Designing an antibody Fv against a YcxB-like domain

A tryptophan on a beta strand, with several phenylalanines nearby, was the landmark of this site on the YcxB-like C-terminal domain-containing protein of Agarivorans albus. None of these binders was made or assayed, and all structures and outcomes were computed.

Target sequence: MGKPEATLELESYRFRVASGAGSSEIEWSLIKQVWKFDGLWLLFFSAGEFMTLPTENISGENLEFILTRLEEVGAKVV

Starting Fv: VH: EVKLLESGGGLVQPGGSLKLSCAASGFTFSEYWMNWVRQAPGKGLEWIGEIFGDPPFMNYTPSLKDKFIISRDNAKNTLYLQMIKVRSEDTALYYCVRSEMFEIQLDSWGQGTLVTVSA VL: QAVVTQESALTTSPGETVTLTCRSSTGAVTKHYYANWVQEKPDHLFTGLIGGDGNRVPGVPARFSGSLIGDKAALTITGAQTEDEAIYFCALIYDGKAVFGGGTKLTVL

Predicted structure:
């Protein structure tokens, strides 16, 4: 275990992010917008409130799953 | 009232560099996405890139990625555009543009600052 | 990157309804392209009109509306006025970038 790792668990209605600092369970419906950057997505809950999602280590299948869930809840993907 | 005022344009020789500024007022600058857009003489608009956050996140038009550096100073309510190794094709009016995030609107535009690249 | 295409010029008369269009070289303009419309008046005075879901920027007259028609984004001016004579740009905002069309010069005679 050379450095801290974060885990991402994807479910139908929520996802869970866990790291050495703790864990959070987040419903897809709380995310209003996604803004894409190289290797990183910003997942916005509101205009001033967002989380980062590093995408370099997420498979294409899992990225598609995430986008499908977000589209189902009406999030804007930019 | 939202105001965006660009400055720093002027005459520059090919291969030179120039840093443009945009002074912003009338809104909480740090909470908004900011953009640079240019218009060459007789041409349409070209989006250069955007910037958000602290520390900042930037996206650029892919073909322009190595020609420009967008930065901001939230304490001074100022957006910057560093131009690198300019060419004659970079002659244009350069506009500072605010994005309203939730409606995805390029809602407020400055009057532009002219950059002329001439030998 | 997409090439975004608009009519180069259109002419209308006061009171008429006119529709400007915005097409992408990569395919149909869907809701995922968040089309924006911007007005340019002399001297290089730019005003945002329509946002990515067809929503008007606050303060924009109700005669301006944005929509998707077929495979294109559209700006409709219902009851054009002489002050609407301007150049209109669309921008497609998607996938971490924005791409502008070439602009449409609207003449109101």
């Amino acid at each position: 275990m050379g450095k801290p790792e974060a885990t991402l668990e994807l479910e139908s209605y929520r996802f869970r992010v866990a790291s050495g600092a703790g864990s959070s369970e987040i419903e897809w419906s709380l995310i209003k917008q996604v803004w894409k950057f190289d290797g990183l997505w910003l997942l916005f809950f509101s205009a001033g409130e967002f989380m980062t999602l590093p995408t370099e280590n997420i498979s294409g299948e899992n990225l598609e799953f995430i986008l499908t869930r977000l589209e189902e809840v009406g999030a804007k993907v930019v | 009232e939202v105001k965006l005022l660009e400055s720093g344009g002027g005459l520059v020789q090919p291969g030179g560099s120039l840093k443009l500024s945009c002074a912003a007022s009338g809104f909480t600058f740090s909470e908004y996405w900011m953009n640079w857009v240019r218009q060459a003489p007789g041409k349409g608009l070209e989006w250069i890139g955007e910037i958000f956050g602290d520390p900042p996140f930037m996206n650029y038009t892919p073909s322009l990625k190595d020609k420009f550096i967008i930065s901001r100073d939230n304490a001074k309510n100022t957006l910057y555009l560093q131009m690198i190794k300019v060419r004659s094709e970079d002659t244009a009016l350069y506009y500072c543009v605010r994005s309203e995030m939730f409606e995805i609107q390029l809602d407020s535009w400055g009057q532009g600052t002219l950059v002329t690249v001439s030998a | 990157q997409a090439v975004v295409t608009q009519e180069s010029a259109l002419t209308t008369s006061p009171g008429e309804t006119v529709t400007l269009t915005c097409r992408s070289s990569t395919g149909a303009v869907t809701k995922h392209y968040y089309a924006n419309w911007v007005q340019e008046k002399p001297d290089h005075l730019f005003t945002g009109l329509i946002g990515g879901d067809g929503n008007r920027v606050p303060g924009v007259p109700a005669r301006f509306s944005g929509s998707l028609i077929g495979d294109k984004a559209a700006l409709t001016i219902t009851g054009a006025q002489t002050e609407d004579e301007a150049i209109y740009f669309c921008a497609l905002i998607y996938d971490g970038k924005a791409v502008f069309g070439g602009g449409t010069k609207l003449t109101v005679l």

Residues were numbered sequentially along each chain, without an antibody numbering scheme. Heavy and light denote the binder's chains, and the parent means the best design up to that point.

At the start, heavy W33 and M101 lay against that tryptophan, target W35, while heavy F52 and F57 covered hydrophobic neighbours including target L42 and F50. Heavy F102 and light Y34 and D53 gathered around target K76, and light D95 formed a salt bridge with target K36.

1. Heavy F57→L + heavy E103→P scored far below the parent. F57 had covered target F37, L40, L42 and F50, whereas E103 only grazed target K76. No reliable pose emerged, so lost ring contacts could not be distinguished from proline's constraint on CDR-H3.

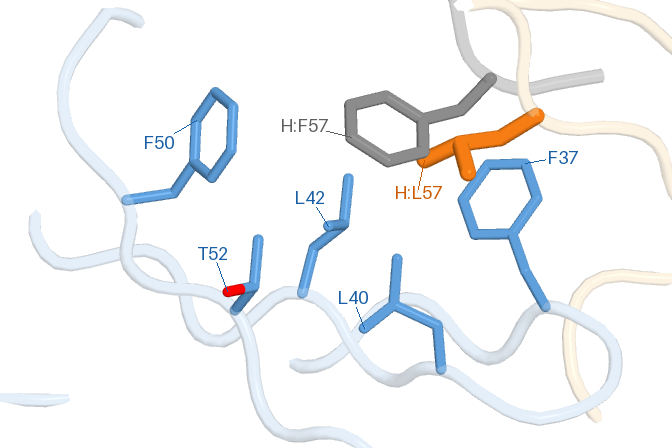
Heavy F57→L near target F37, L40, L42 and F50, with the old side chain gray, the new one orange and target residues blue. In every panel, a dashed line is a polar contact in that particular model; some don't hold up in repeat predictions, and the text doesn't count them.

2. Heavy F52→A + heavy M58→I was predicted to bind more tightly and became the parent. Alanine gave up the ring's contacts with target L42, F44 and F50, and position 58 still only brushed target F37. Heavy W33 gained target L42, while heavy F57 lost target F50. Removing a ring may have relieved crowding, but neither substitution was tried alone.

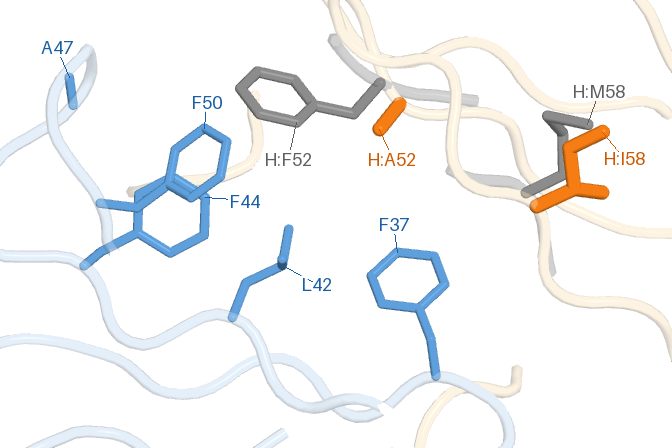
Heavy F52→A + heavy M58→I beside target F37, L42, F44 and F50.

3. Heavy F57→L + heavy N59→M + heavy M101→W + light G96→E was predicted to be very harmful. W101 left target W35 but reached K32, S46 and A47, and light E96 met target W35 and F37. However, L57 made only faint contact, and M59 lost the hydrogen bond to the target K36 backbone. Those losses, or a carboxylate placed against aromatic rings, may have outweighed the gains.

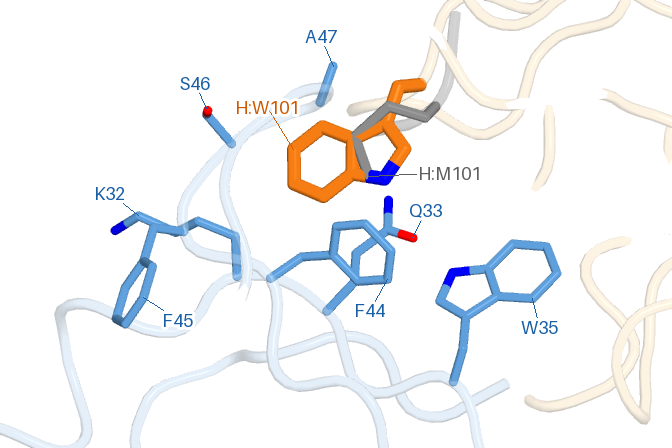
Heavy M101→W among target K32, Q33, F44, S46 and A47, with the old binder laid onto the new pose.

4. Heavy W33→F + heavy F102→M + light H32→Y + light D95→T scored far below the parent. The smaller ring at heavy 33 no longer reached target L42, M102 lost target K32, and light T95 gave up the salt bridge to target K36. Light Y32 settled against target E71, apparently too little to offset the accumulated losses.

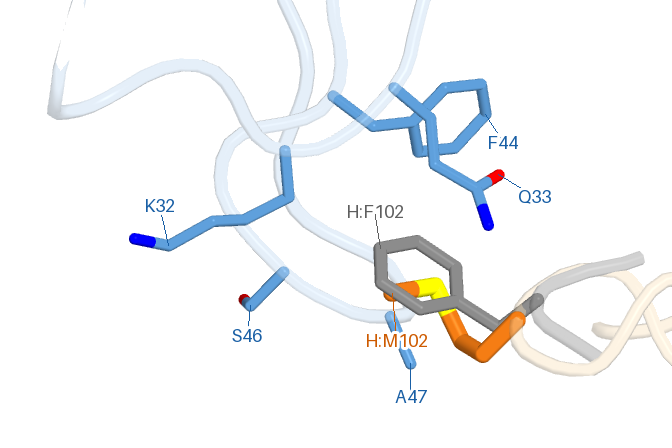
Heavy F102→M beside target K32, Q33, S46 and A47.

5. With light Y34→L + light G96→Y, predicted binding was much weaker, and the pose was uncertain. Y34 had lain along target K76, V77 and V78 and hydrogen-bonded to the V77 backbone. Leucine lacked both ring and hydroxyl, and tyrosine may have been too bulky where glycine had skimmed target K36 and V78.

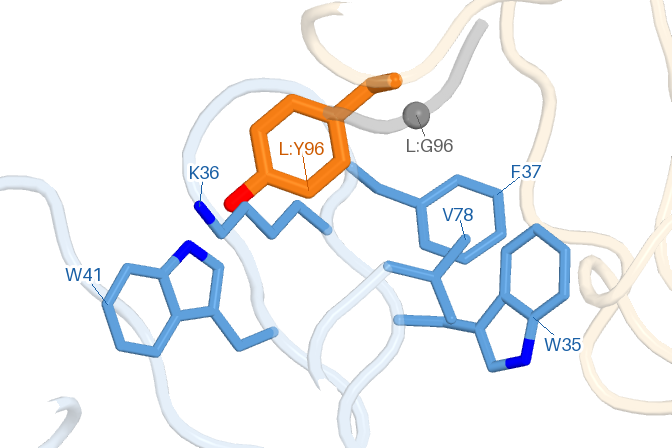
Light G96→Y near target W35, K36, F37 and V78, laid onto the parent's pose.

6. Heavy F102→S + heavy E103→Y + light D53→E + light G96→S also scored far lower, with no dependable pose. Serine could hardly replace a ring that had spanned target K32, Q33, S46 and A47. Glutamate kept the charge that had paired with target K76, although its extra length may have mattered.

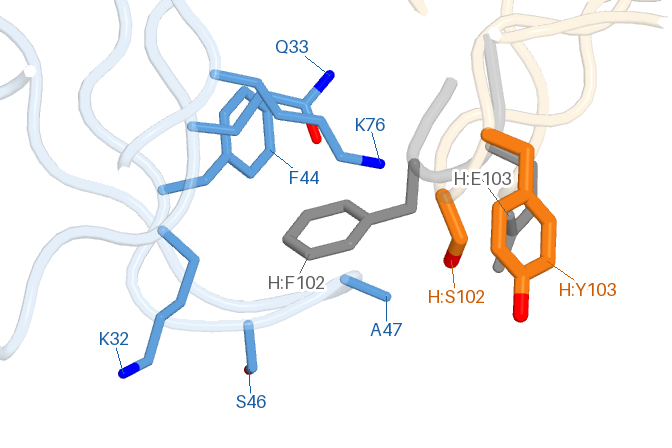
Heavy F102→S + heavy E103→Y near target K32, Q33, S46, A47 and K76, laid onto the parent's pose.

7. Heavy I58→L + light Y34→F was predicted to be harmless but no improvement, so the parent stayed. L58 remained marginal beside target F37. F34 lost the hydrogen bond yet still covered target K76, V77 and V78, suggesting that the ring mattered more than its hydroxyl.

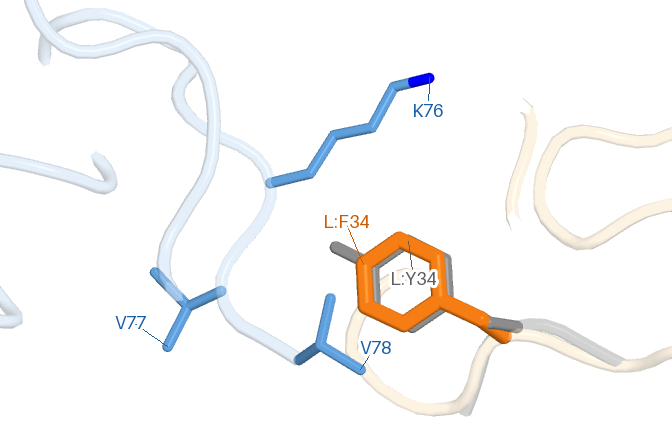
Light Y34→F against target K76, V77 and V78.

8. Heavy F57→P + light H32→G scored below the parent. Proline retained target F37 and L40 but lost L42, and glycine gave up a faint contact with target E71. Thinner packing or altered loop flexibility could have been responsible.

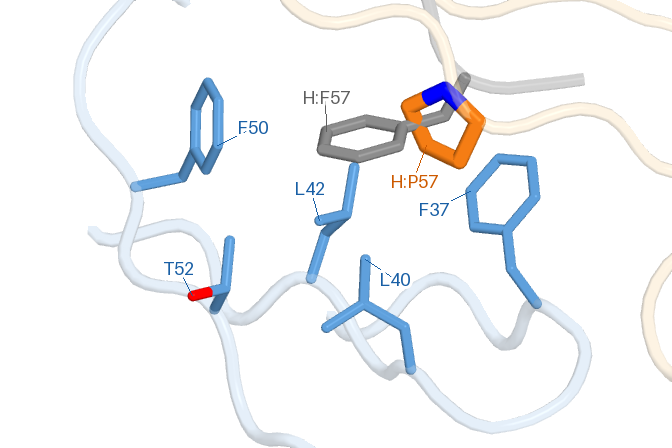
Heavy F57→P beside target F37, L40 and L42.

9. Heavy S99→T + heavy M101→I + light Y34→F + light D95→T was predicted to bind far more weakly. Position 99 stayed off the target, and I101 kept methionine's contacts while adding target A47. Light F34 now held only target V78, T95 traded its salt bridge for packing, and heavy N59 lost its hydrogen bond. Weakened polar anchoring at target K36 was one plausible cause.

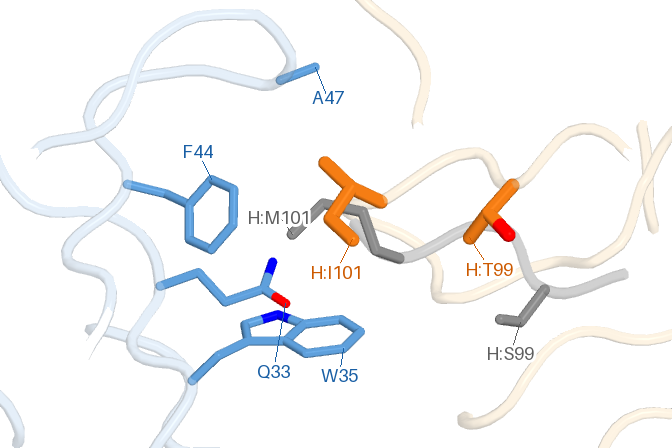
Heavy M101→I + heavy S99→T near target Q33, W35, F44 and A47.

10. Heavy F57→D + light Y34→K + light D95→Q + light G96→A scored far below the parent and gave no trustworthy pose. Judged from the parent, it put an acid against hydrophobic target F37, L40 and L42, brought a positive charge near target K76 and removed the partner charge for target K36. Any of these could have hurt.

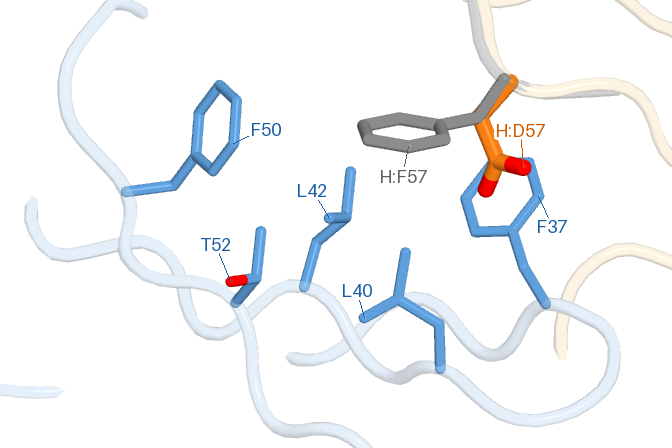
Heavy F57→D near target F37, L40 and L42, laid onto the parent's pose.

11. Heavy F102→Y + light D53→V + light Y94→G + light G96→T was predicted to be harmful. In a shifted pose, Y102 kept its backbone hydrogen bond to target K76 but lost its packing, V53 lost the salt bridge, and G94 made no lasting contact. New contacts, including light T96 with target F37, apparently did not compensate.

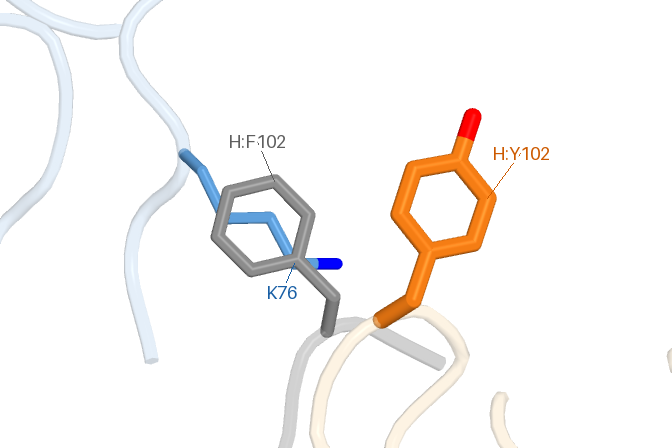
Heavy F102→Y beside target K76, with the old binder laid onto the new pose.

12. Heavy F102→R + light H32→D + light D53→T + light Y94→W scored far lower, and its pose was unresolved. Arginine replaced a ring lying beside target K32, while threonine removed the acid facing target K76. Both changes probably suited these lysines poorly.

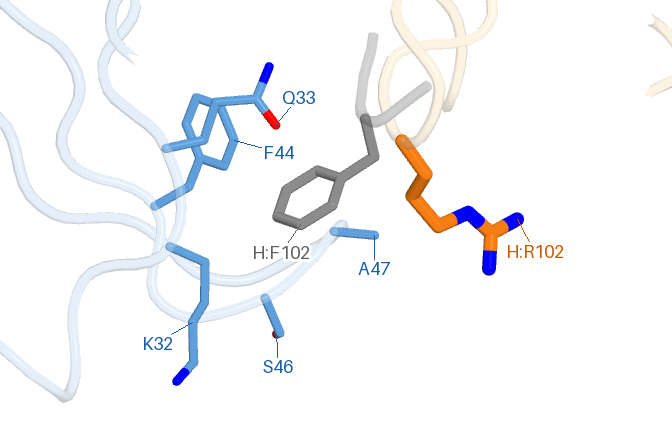
Heavy F102→R near target K32, Q33, S46 and A47, laid onto the parent's pose.

13. Heavy F57→W + light Y34→S was predicted to bind more weakly. Tryptophan kept the old contacts and added target F50, but serine lost hold of target K76, V77 and V78. Heavy F102 also lost its hydrogen bond to target K76. Although light K31 and H32 found new backbone partners, the missing light-chain ring seemed the likelier explanation.

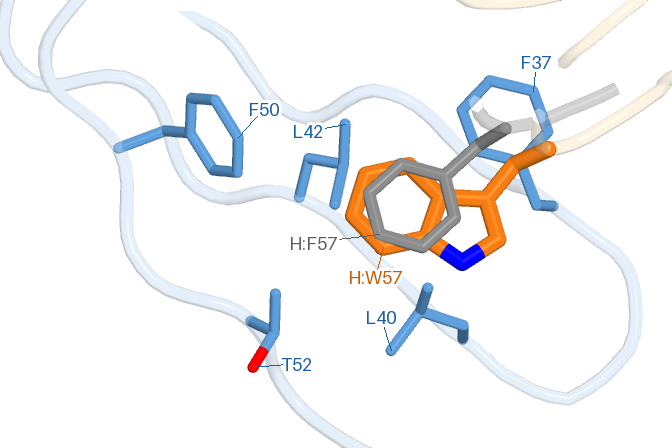
Heavy F57→W against target F37, L40, L42 and F50.

14. Heavy W33→F + heavy F57→A + heavy M101→F + light A35→P scored above the parent and replaced it. The pose shifted: F33 exchanged target F37 and L42 for A47, A57 moved onto target W35 and F50, and F101 spread across target K32, Q33 and F44 through A47. Light P35, like the alanine, made no steady contact. Heavy N59 lost its hydrogen bond, but heavy G53 and D54 formed backbone-to-backbone bonds with target A47 and E49. Smaller side chains may have let CDR-H2 approach more closely. W33→F and other replacements of F57 had appeared in poorer variants, so the benefit probably depended on the combination.

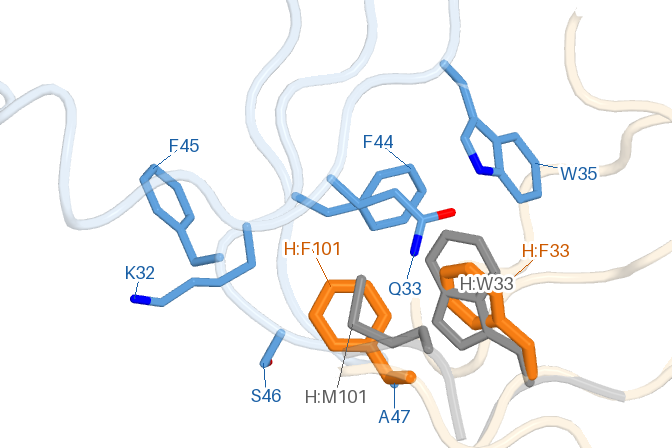
Heavy M101→F + heavy W33→F among target K32, Q33, W35, F44 and A47, with the old binder laid onto the new pose.

15. Heavy A52→F + heavy F101→M + light P35→A + light G54→N scored below the new parent. The pose moved again, with F52 on target L42 and F50 instead of F44. M101 regained a backbone hydrogen bond to target Q33 but packed only against F44, and neither light position contacted the target. The backbone bonds from heavy G53 and D54 disappeared, consistent with a large residue at heavy 52 holding that loop away.

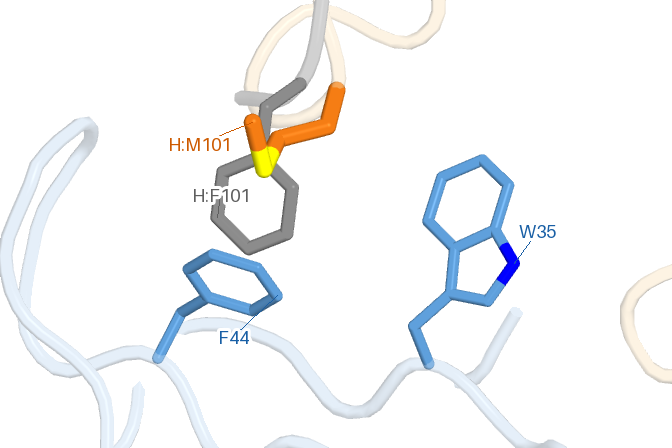
Heavy F101→M near target W35 and F44, with the old binder laid onto the new pose.

Variant 14 was the best overall, scoring far above the start with a confidently modelled interface. It carried heavy W33→F + F52→A + F57→A + M58→I + M101→F, together with light A35→P.

Final Fv: VH: EVKLLESGGGLVQPGGSLKLSCAASGFTFSEYFMNWVRQAPGKGLEWIGEIAGDPPAINYTPSLKDKFIISRDNAKNTLYLQMIKVRSEDTALYYCVRSEFFEIQLDSWGQGTLVTVSA VL: QAVVTQESALTTSPGETVTLTCRSSTGAVTKHYYPNWVQEKPDHLFTGLIGGDGNRVPGVPARFSGSLIGDKAALTITGAQTEDEAIYFCALIYDGKAVFGGGTKLTVL

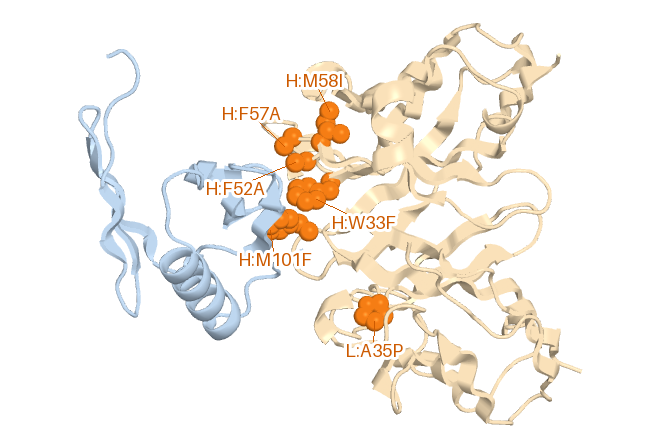
The final complex, with the target pale blue, the binder pale orange and side chains that differ from the start as orange spheres.

Taken together, the predictions favored phenylalanines at heavy 33 and 101 over the patch spanning target W35, F44 and A47. They favored pairing these with small residues at heavy 52 and 57, in a pose where CDR-H2 bonded to the backbone of target A47 and E49. At the other side, the preferred design kept heavy F102 against target K32, an aromatic ring at light 34 over target K76 and V78, and salt bridges from light D53 to target K76 and light K31 to target E71. Light D95 and G96 ended up bonded to the target V78 backbone.

The predictions argued against removing the light 34 ring, putting charges on the hydrophobic patch, or replacing heavy F102 or light D53, D95 or G96. Because every variant combined substitutions, these preferences were best read as a set.